User: The target is Ycf54 from Galdieria: MKNDNRKYMNTYYILMANKNFLFDYEPVEEIIRERYENYKNNNLNFKLITEDDKFFFSLPEIKNIRKLIPNDVIAIISNDYEFIDWLKLRLTYVIKDQIQTDLFLI
The starting binder is a nanobody: EVQLVESGGGQVETGGSLRLSCQASGSISSFDQLAWFRQRPGKEREFVATIYVADDNTTYGSSVKGRFTISRDNAKSTVYLQMNSLKPEDTAVYYCYAYIFIRTSWGQGTQVTVSS

The predicted pose of the binder on its target:
Amino acid sequence: MKNDNRKYMNTYYILMANKNFLFDYEPVEEIIRERYENYKNNNLNFKLITEDDKFFFSLPEIKNIRKLIPNDVIAIISNDYEFIDWLKLRLTYVIKDQIQTDLFLI
Amino acid sequence: EVQLVESGGGQVETGGSLRLSCQASGSISSFDQLAWFRQRPGKEREFVATIYVADDNTTYGSSVKGRFTISRDNAKSTVYLQMNSLKPEDTAVYYCYAYIFIRTSWGQGTQVTVSS
């Protein structure tokens, strides 16, 4: 008889920012588009997610972060800590967090 | 903006099989990821299976691995979930999911009911 009741948890790193601030700074948008083009055919490792994804933004871990940012938001989620940390260092007015979930978000 | 329409849900007995289909309004060959999620009664929506379009890499939730198979047919713009060895715990609304850089799409869901 199996005795394993533990959930397997995935770790993701997230940046959340006001959508207008992020997209109004063209150099940041181009950096993200360039990474997407480089990785989309070879192991995509991040997503940009807007509030039209009501399921993602209903997740308790995400709702707690969302409350901290006024107006429209966008999330950048990745399993690559170094990418998220690097973005944090280049961006202003973003919230960085780490989440644990039994979902596969990437 | 991509529309997703699920079909193939229904009632089936324990041990039975069903195949779910999700037809996309556009070509799925340019998508990044397609997936199935489900929401069991009284539970939050949970991950079931995903397929990454670039390399057809698949991943399954632990409760369905070995029993469910995700696949796709580009010519029909359709993703499938083959569900075998069904259990009452698989009773849920099943949702199709698609991702194309910044854009997410969810289907409206199809009910699967597994009876004892």
Where do they meet?

Reply: The nanobody's CDR3 lies across target Phe23, Ile32, Tyr36 and Leu48 and reaches target Lys47 and Asp53. CDR1 also meets target Tyr36, CDR2 touches target Asn41 and Ile106, and the framework covers target Phe55. Numbering runs sequentially along each chain, without an antibody scheme. All structures and effects on binding here are computed, not measured. Each round edits the template, the best binder so far, and is compared with it.

User: What happens with histidine in place of Tyr52 and glycine in place of Phe101?

Reply: The pair is predicted to weaken binding greatly, and no reliable complex emerges. Binder Tyr52 hydrogen-bonds to the backbone of target Ile106, while binder Phe101 rests against target Ile32, Tyr36, Phe46 and Leu48. Glycine leaves that hydrophobic patch uncovered, a plausible cost, though either edit could be responsible.

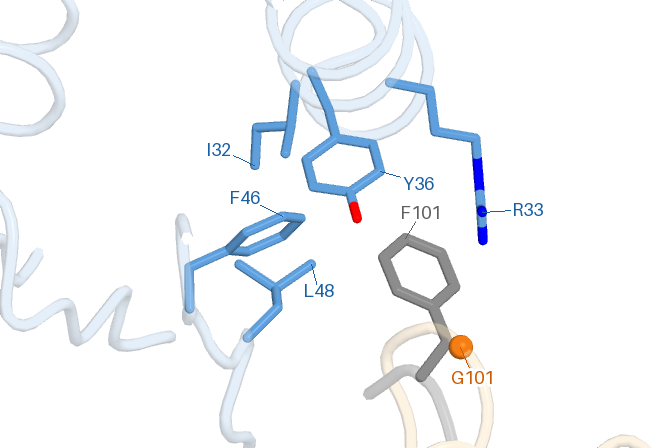
Glycine in place of Phe101 near target Ile32, Tyr36 and Leu48, with the old side chain gray, the new residue orange and the target blue. These views use one predicted model apiece and draw its polar contacts as dashes; the text counts only contacts that most of the models share.

User: And serine in place of Tyr52, asparagine in place of Phe101 and threonine in place of Ile102?

Reply: Computed binding goes down steeply, with the binder's placement uncertain. The template's Ile102 touches target Phe23, Leu48, Thr50 and Ile74. Smaller polar side chains probably suit the largely oily surface under positions 101 and 102 poorly.

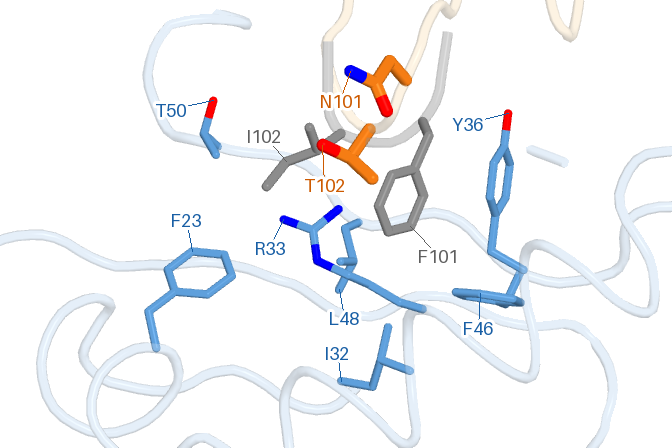
Asparagine 101 and threonine 102, laid onto the template's pose, near target Phe23, Tyr36 and Leu48.

User: The next round has tryptophan in place of Tyr52 and asparagine in place of Tyr99.

Reply: It comes out far behind in the prediction, without a dependable pose. Binder Tyr99 lies along target Leu44 and Lys47 and hydrogen-bonds to the backbone of target Leu48. Asparagine may be too short for that, and tryptophan lacks Tyr52's hydroxyl.

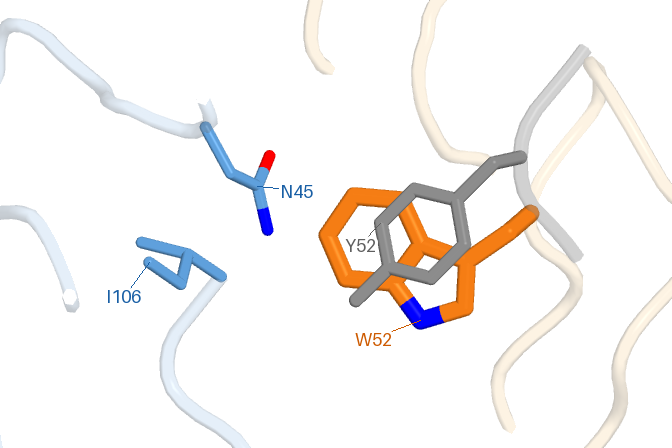
Tryptophan in place of Tyr52, beside target Asn45 and Ile106.

User: What about glutamate in place of Asp32 and serine in place of Ala54?

Reply: That design is far inferior by the score. Binder Glu32 keeps aspartate's hydrogen bond to target Tyr36 and its contact with target Leu44. Binder Ser54 only grazes target Lys40 and Asn41, where alanine sits against Asn41, and binder Phe101 loses target Ile32. These small differences don't explain so large a drop.

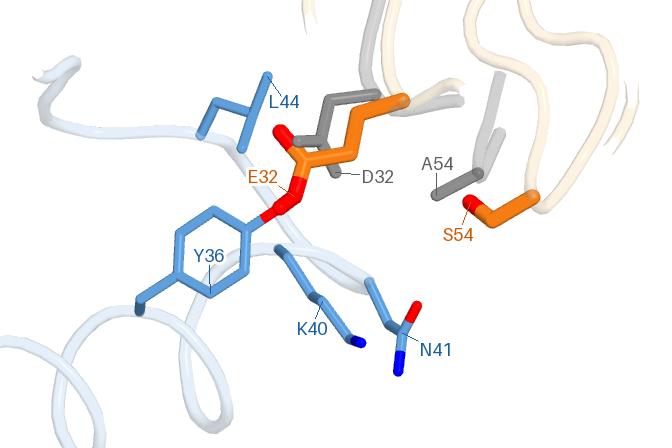
Glutamate 32 and serine 54 among target Tyr36, Lys40, Asn41 and Leu44.

User: How do leucine in place of Phe31 and serine in place of Asp55 fare?

Reply: They are predicted to strengthen binding, and both enter the template. Neither residue at binder position 31 touches the target steadily, nor does Asp55. Binder Ser55, however, meets target Asn42 and hydrogen-bonds to target Asn43, which binder Tyr52 and Asn57 now also reach. Binder Ile102 loses target Thr50 and Ile74. A small neutral hydroxyl may suit this asparagine-rich loop, although the serine isn't tested alone.

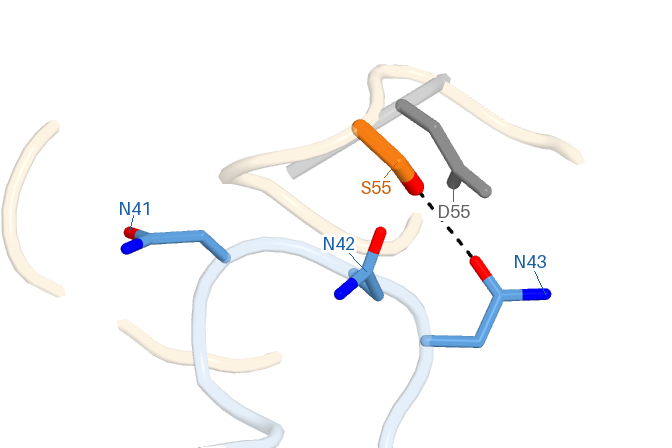
Serine in place of Asp55, beside target Asn41, Asn42 and Asn43.

User: Then lysine in place of Ala54, with tyrosine in place of Phe101?

Reply: Computed binding goes up, so both are carried forward. Binder Lys54 extends along target Lys40 as well as Asn41, perhaps using its long hydrocarbon stem. Binder Tyr101 holds target Tyr36 and Leu48 but gives up phenylalanine's contacts with target Ile32 and Arg33. Binder Tyr52 gains target Leu44. The credit can't be divided between the edits.

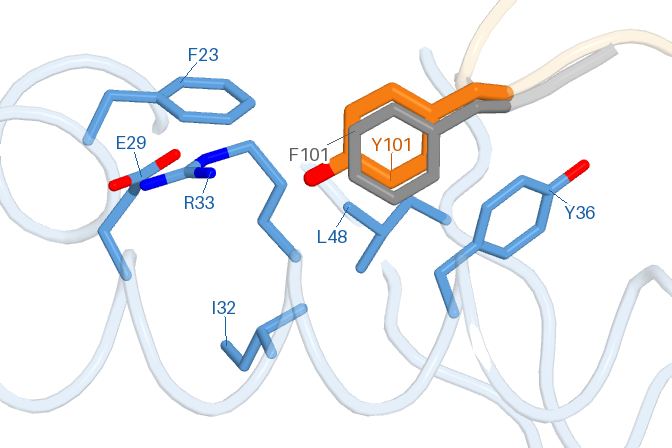
Tyrosine in place of Phe101, near target Ile32, Arg33, Tyr36 and Leu48.

User: What comes of histidine in place of Tyr52 and threonine in place of Tyr101?

Reply: The combination is predicted to be severely damaging and yields no trustworthy arrangement. Binder Tyr52 spans target Asn43, Leu44 and the Ile106 backbone, which the shorter histidine may not manage. Threonine offers no ring to cover target Tyr36 and Leu48.

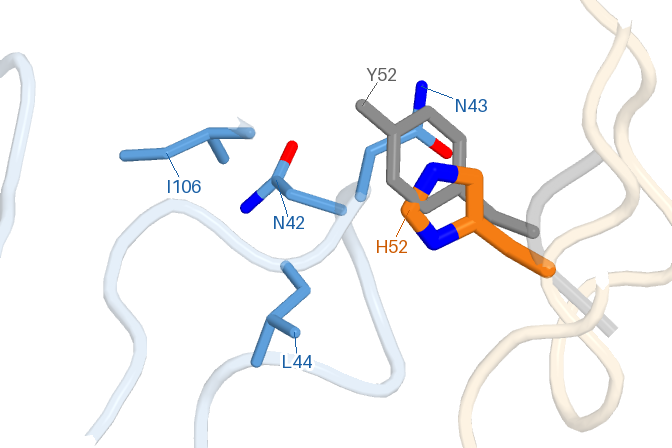
Histidine in place of Tyr52, near target Asn43, Leu44 and Ile106.

User: And proline in place of Ile102 with serine in place of Thr104?

Reply: These are predicted to be tolerated, with essentially no change, and the template stays. Binder Pro102 keeps target Leu48 but loses target Phe23. Binder Ser104 retains the hydrogen bond to target Asp53 without threonine's additional contact, suggesting the hydroxyl is the useful part. Elsewhere, new contacts with target Phe46 and Leu103 may offset the losses and a like-charge approach of binder Glu46 to target Asp102.

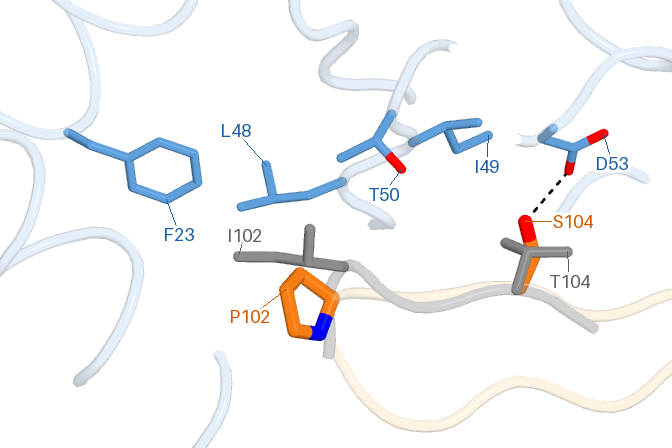
Proline 102 and serine 104 near target Phe23, Leu48 and Asp53.

User: How about valine in place of Tyr99 and leucine in place of Ile100?

Reply: The design falls far behind in the prediction. Binder Val99 only brushes target Lys47, losing target Leu44 and the hydrogen bond to target Leu48. Position 100 skims target Tyr36 with either residue. The binder shifts, and its Arg45 leaves target Phe55. Losing the tyrosine seems the likelier cause.

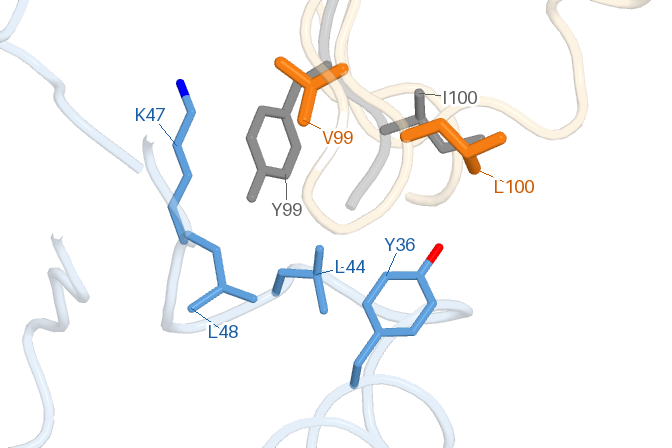
Valine 99 and leucine 100 near target Tyr36, Leu44, Lys47 and Leu48.

User: Take arginine in place of Lys54, phenylalanine in place of Ser55 and phenylalanine in place of Tyr97.

Reply: Together they are predicted to weaken binding sharply, and the pose moves. Binder Arg54 finds backbone hydrogen bonds at target Tyr39, Asn42 and Leu44. But the ring at binder position 55 loses serine's bond, in this template to the target Asn42 backbone, and binder Phe97 has no hydroxyl for target Lys47. New hydrogen bonds apparently need not compensate for a disturbed fit.

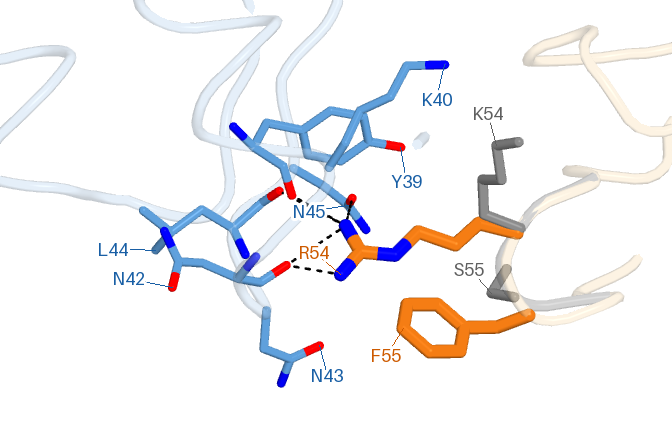
Arginine 54 and phenylalanine 55 near target Tyr39, Asn42 and Leu44, with the template laid onto the new pose.

User: What do proline in place of Asp32 and aspartate in place of Asn57 do?

Reply: Computed binding drops heavily, and the complex is no longer well defined. In the template, Asp32 hydrogen-bonds to target Tyr36 and Asn57 to target Asn43. Proline cannot make the former bond and constrains the backbone, while aspartate swaps a hydrogen-bond donor for a negative charge. Either might matter.

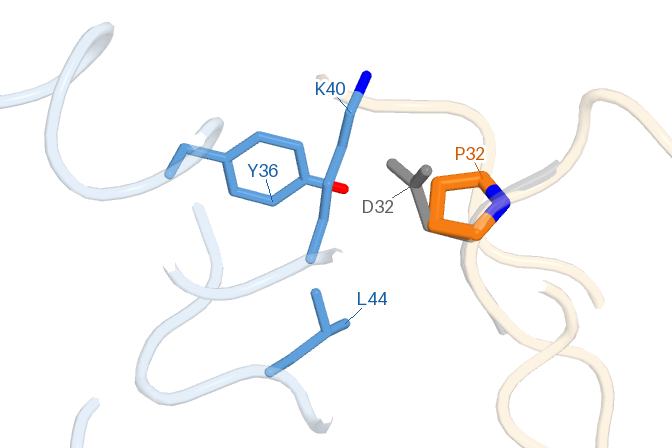
Proline in place of Asp32, laid onto the template's pose, near target Tyr36, Lys40 and Leu44.

User: Suppose it is methionine in place of Asp32, leucine in place of Tyr52 and methionine in place of Tyr101.

Reply: The result is greatly inferior by the score, with no convincing docked position. These side chains are hydrophobic, but they lack the polar groups that bond to target Tyr36 and Ile106, and the flat ring over target Leu48. Oiliness alone seems insufficient.

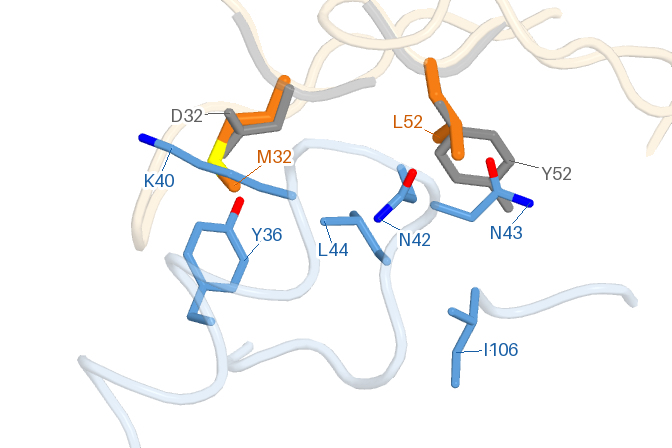
Methionine 32 and leucine 52, laid onto the template's pose, near target Tyr36, Leu44 and Ile106.

User: And tryptophan in place of Tyr99 with asparagine in place of Tyr101?

Reply: This is predicted to be highly damaging, leaving the pose unresolved. Both binder tyrosines engage target Leu48. Tryptophan may not reproduce Tyr99's backbone hydrogen bond there, and asparagine at 101 would cover little of the hydrophobic surface.

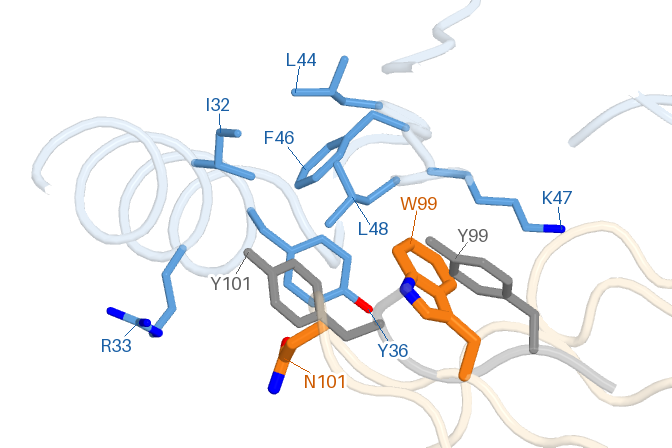
Tryptophan 99 and asparagine 101 near target Tyr36, Lys47 and Leu48.

User: What about glutamate in place of Asp32 and serine in place of Tyr52?

Reply: They come out far behind, and the prediction settles on no clear complex. Serine has a hydroxyl but probably lacks the reach to target Ile106. Glutamate preserves aspartate's contacts in the earlier round, yet that design also scores poorly, so neither edit is cleared.

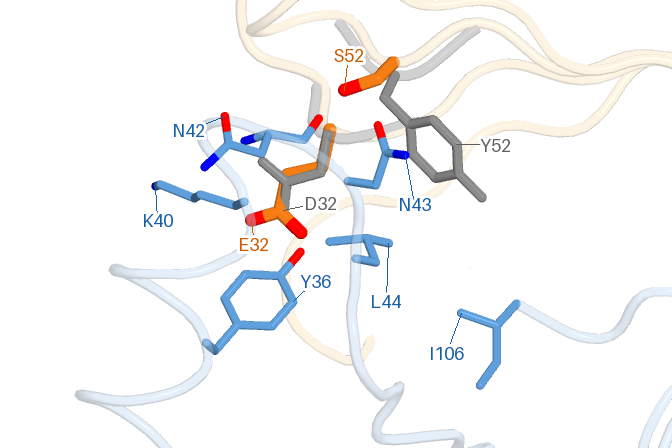
Glutamate 32 and serine 52, laid onto the template's pose, near target Tyr36, Asn43 and Ile106.

User: Now valine in place of Leu34, leucine in place of Ile102 and serine in place of Thr104?

Reply: The set is predicted to be advantageous and becomes the template. Binder position 34 has no steady target contact before or after. Binder Leu102 keeps target Phe23 and Leu48, and Ser104 keeps the bond to target Asp53. The gains lie in the framework: binder Phe37 meets target Leu103, and binder Glu46 forms a salt bridge with target Lys7. The binder may be seating better, but no single edit can claim that.

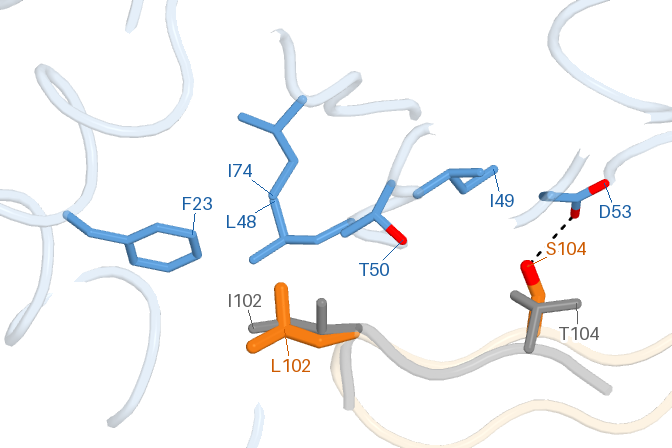
Leucine 102 and serine 104 near target Phe23, Leu48 and Asp53.

User: How do glycine in place of Asp32, arginine in place of Tyr99 and histidine in place of Tyr101 compare?

Reply: Computed binding goes down drastically, without a credible pose. All three template residues touch target Tyr36, so the edits disturb that spot together. Arginine would also bring positive charge near target Lys47, possibly adding to the harm.

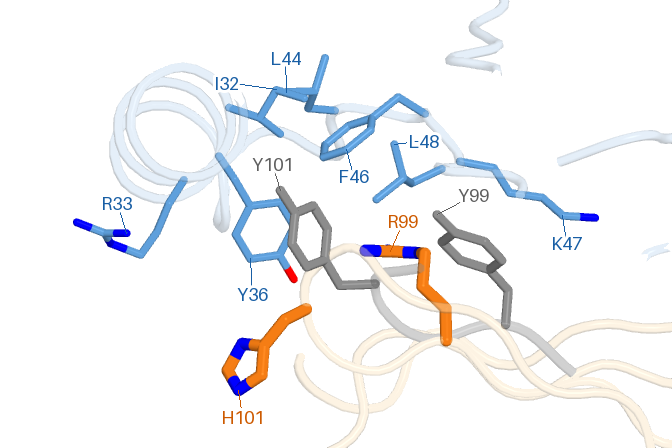
Arginine 99 and histidine 101 near target Tyr36, Lys47 and Leu48.

User: And lysine in place of Tyr99 with isoleucine in place of Leu102?

Reply: That variant is inferior by the score. Binder Lys99 keeps the hydrogen bond to the target Leu48 backbone and adds one to target Thr50, but loses the ring's contacts with target Tyr36, Leu44, Lys47 and Leu48. Binder Ile102 trades target Leu48 for Thr50 and Ile74. The pose shifts and the salt bridge to target Lys7 breaks. Since isoleucine serves in earlier templates, the missing ring is the stronger suspect.

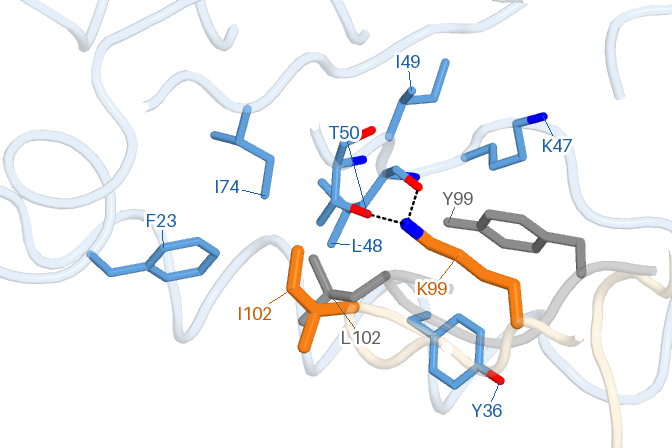
Lysine 99 and isoleucine 102 near target Phe23, Lys47, Leu48 and Thr50.

User: Which design is best overall?

Reply: The one carrying Leu31, Val34, Lys54, Ser55, Tyr101, Leu102 and Ser104. It is far superior to the start by the score, and its interface is confidently predicted.
Its sequence is: EVQLVESGGGQVETGGSLRLSCQASGSISSLDQVAWFRQRPGKEREFVATIYVKSDNTTYGSSVKGRFTISRDNAKSTVYLQMNSLKPEDTAVYYCYAYIYLRSSWGQGTQVTVSS

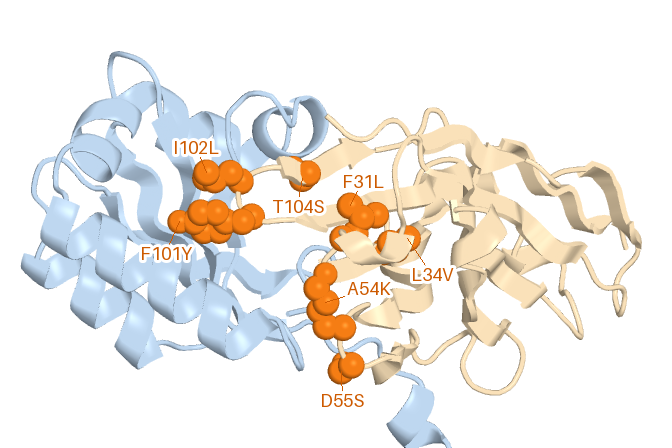
The whole final complex, with the target pale blue, the binder pale orange and side chains that differ from the start as orange spheres.

User: What does this target want from a binder?

Reply: The predictions favor large aromatic side chains over target Tyr36, Leu44 and Leu48: tyrosine at binder 99, which also bonds to the target backbone, and tyrosine or phenylalanine at 101. They favor tyrosine at 52 to reach target Ile106, and a hydrophobic residue such as leucine at 102 against target Phe23 and Leu48.

Around that core, they favor polar partners: binder Asp32 for target Tyr36, Gln33 and Tyr97 for target Lys47, and a small hydroxyl at 104, alongside Trp106, for target Asp53. Binder Lys54, Ser55 and Asn57 suit the target's stretch from Lys40 to Asn43, while the framework covers target Phe55 and Leu103 and pairs with target Lys7.

They disfavor replacing binder Asp32, Tyr52 or Tyr99, or giving up the six-membered ring at 101. Every such design falls behind, though each carries several edits, so the case for any single position remains an inference.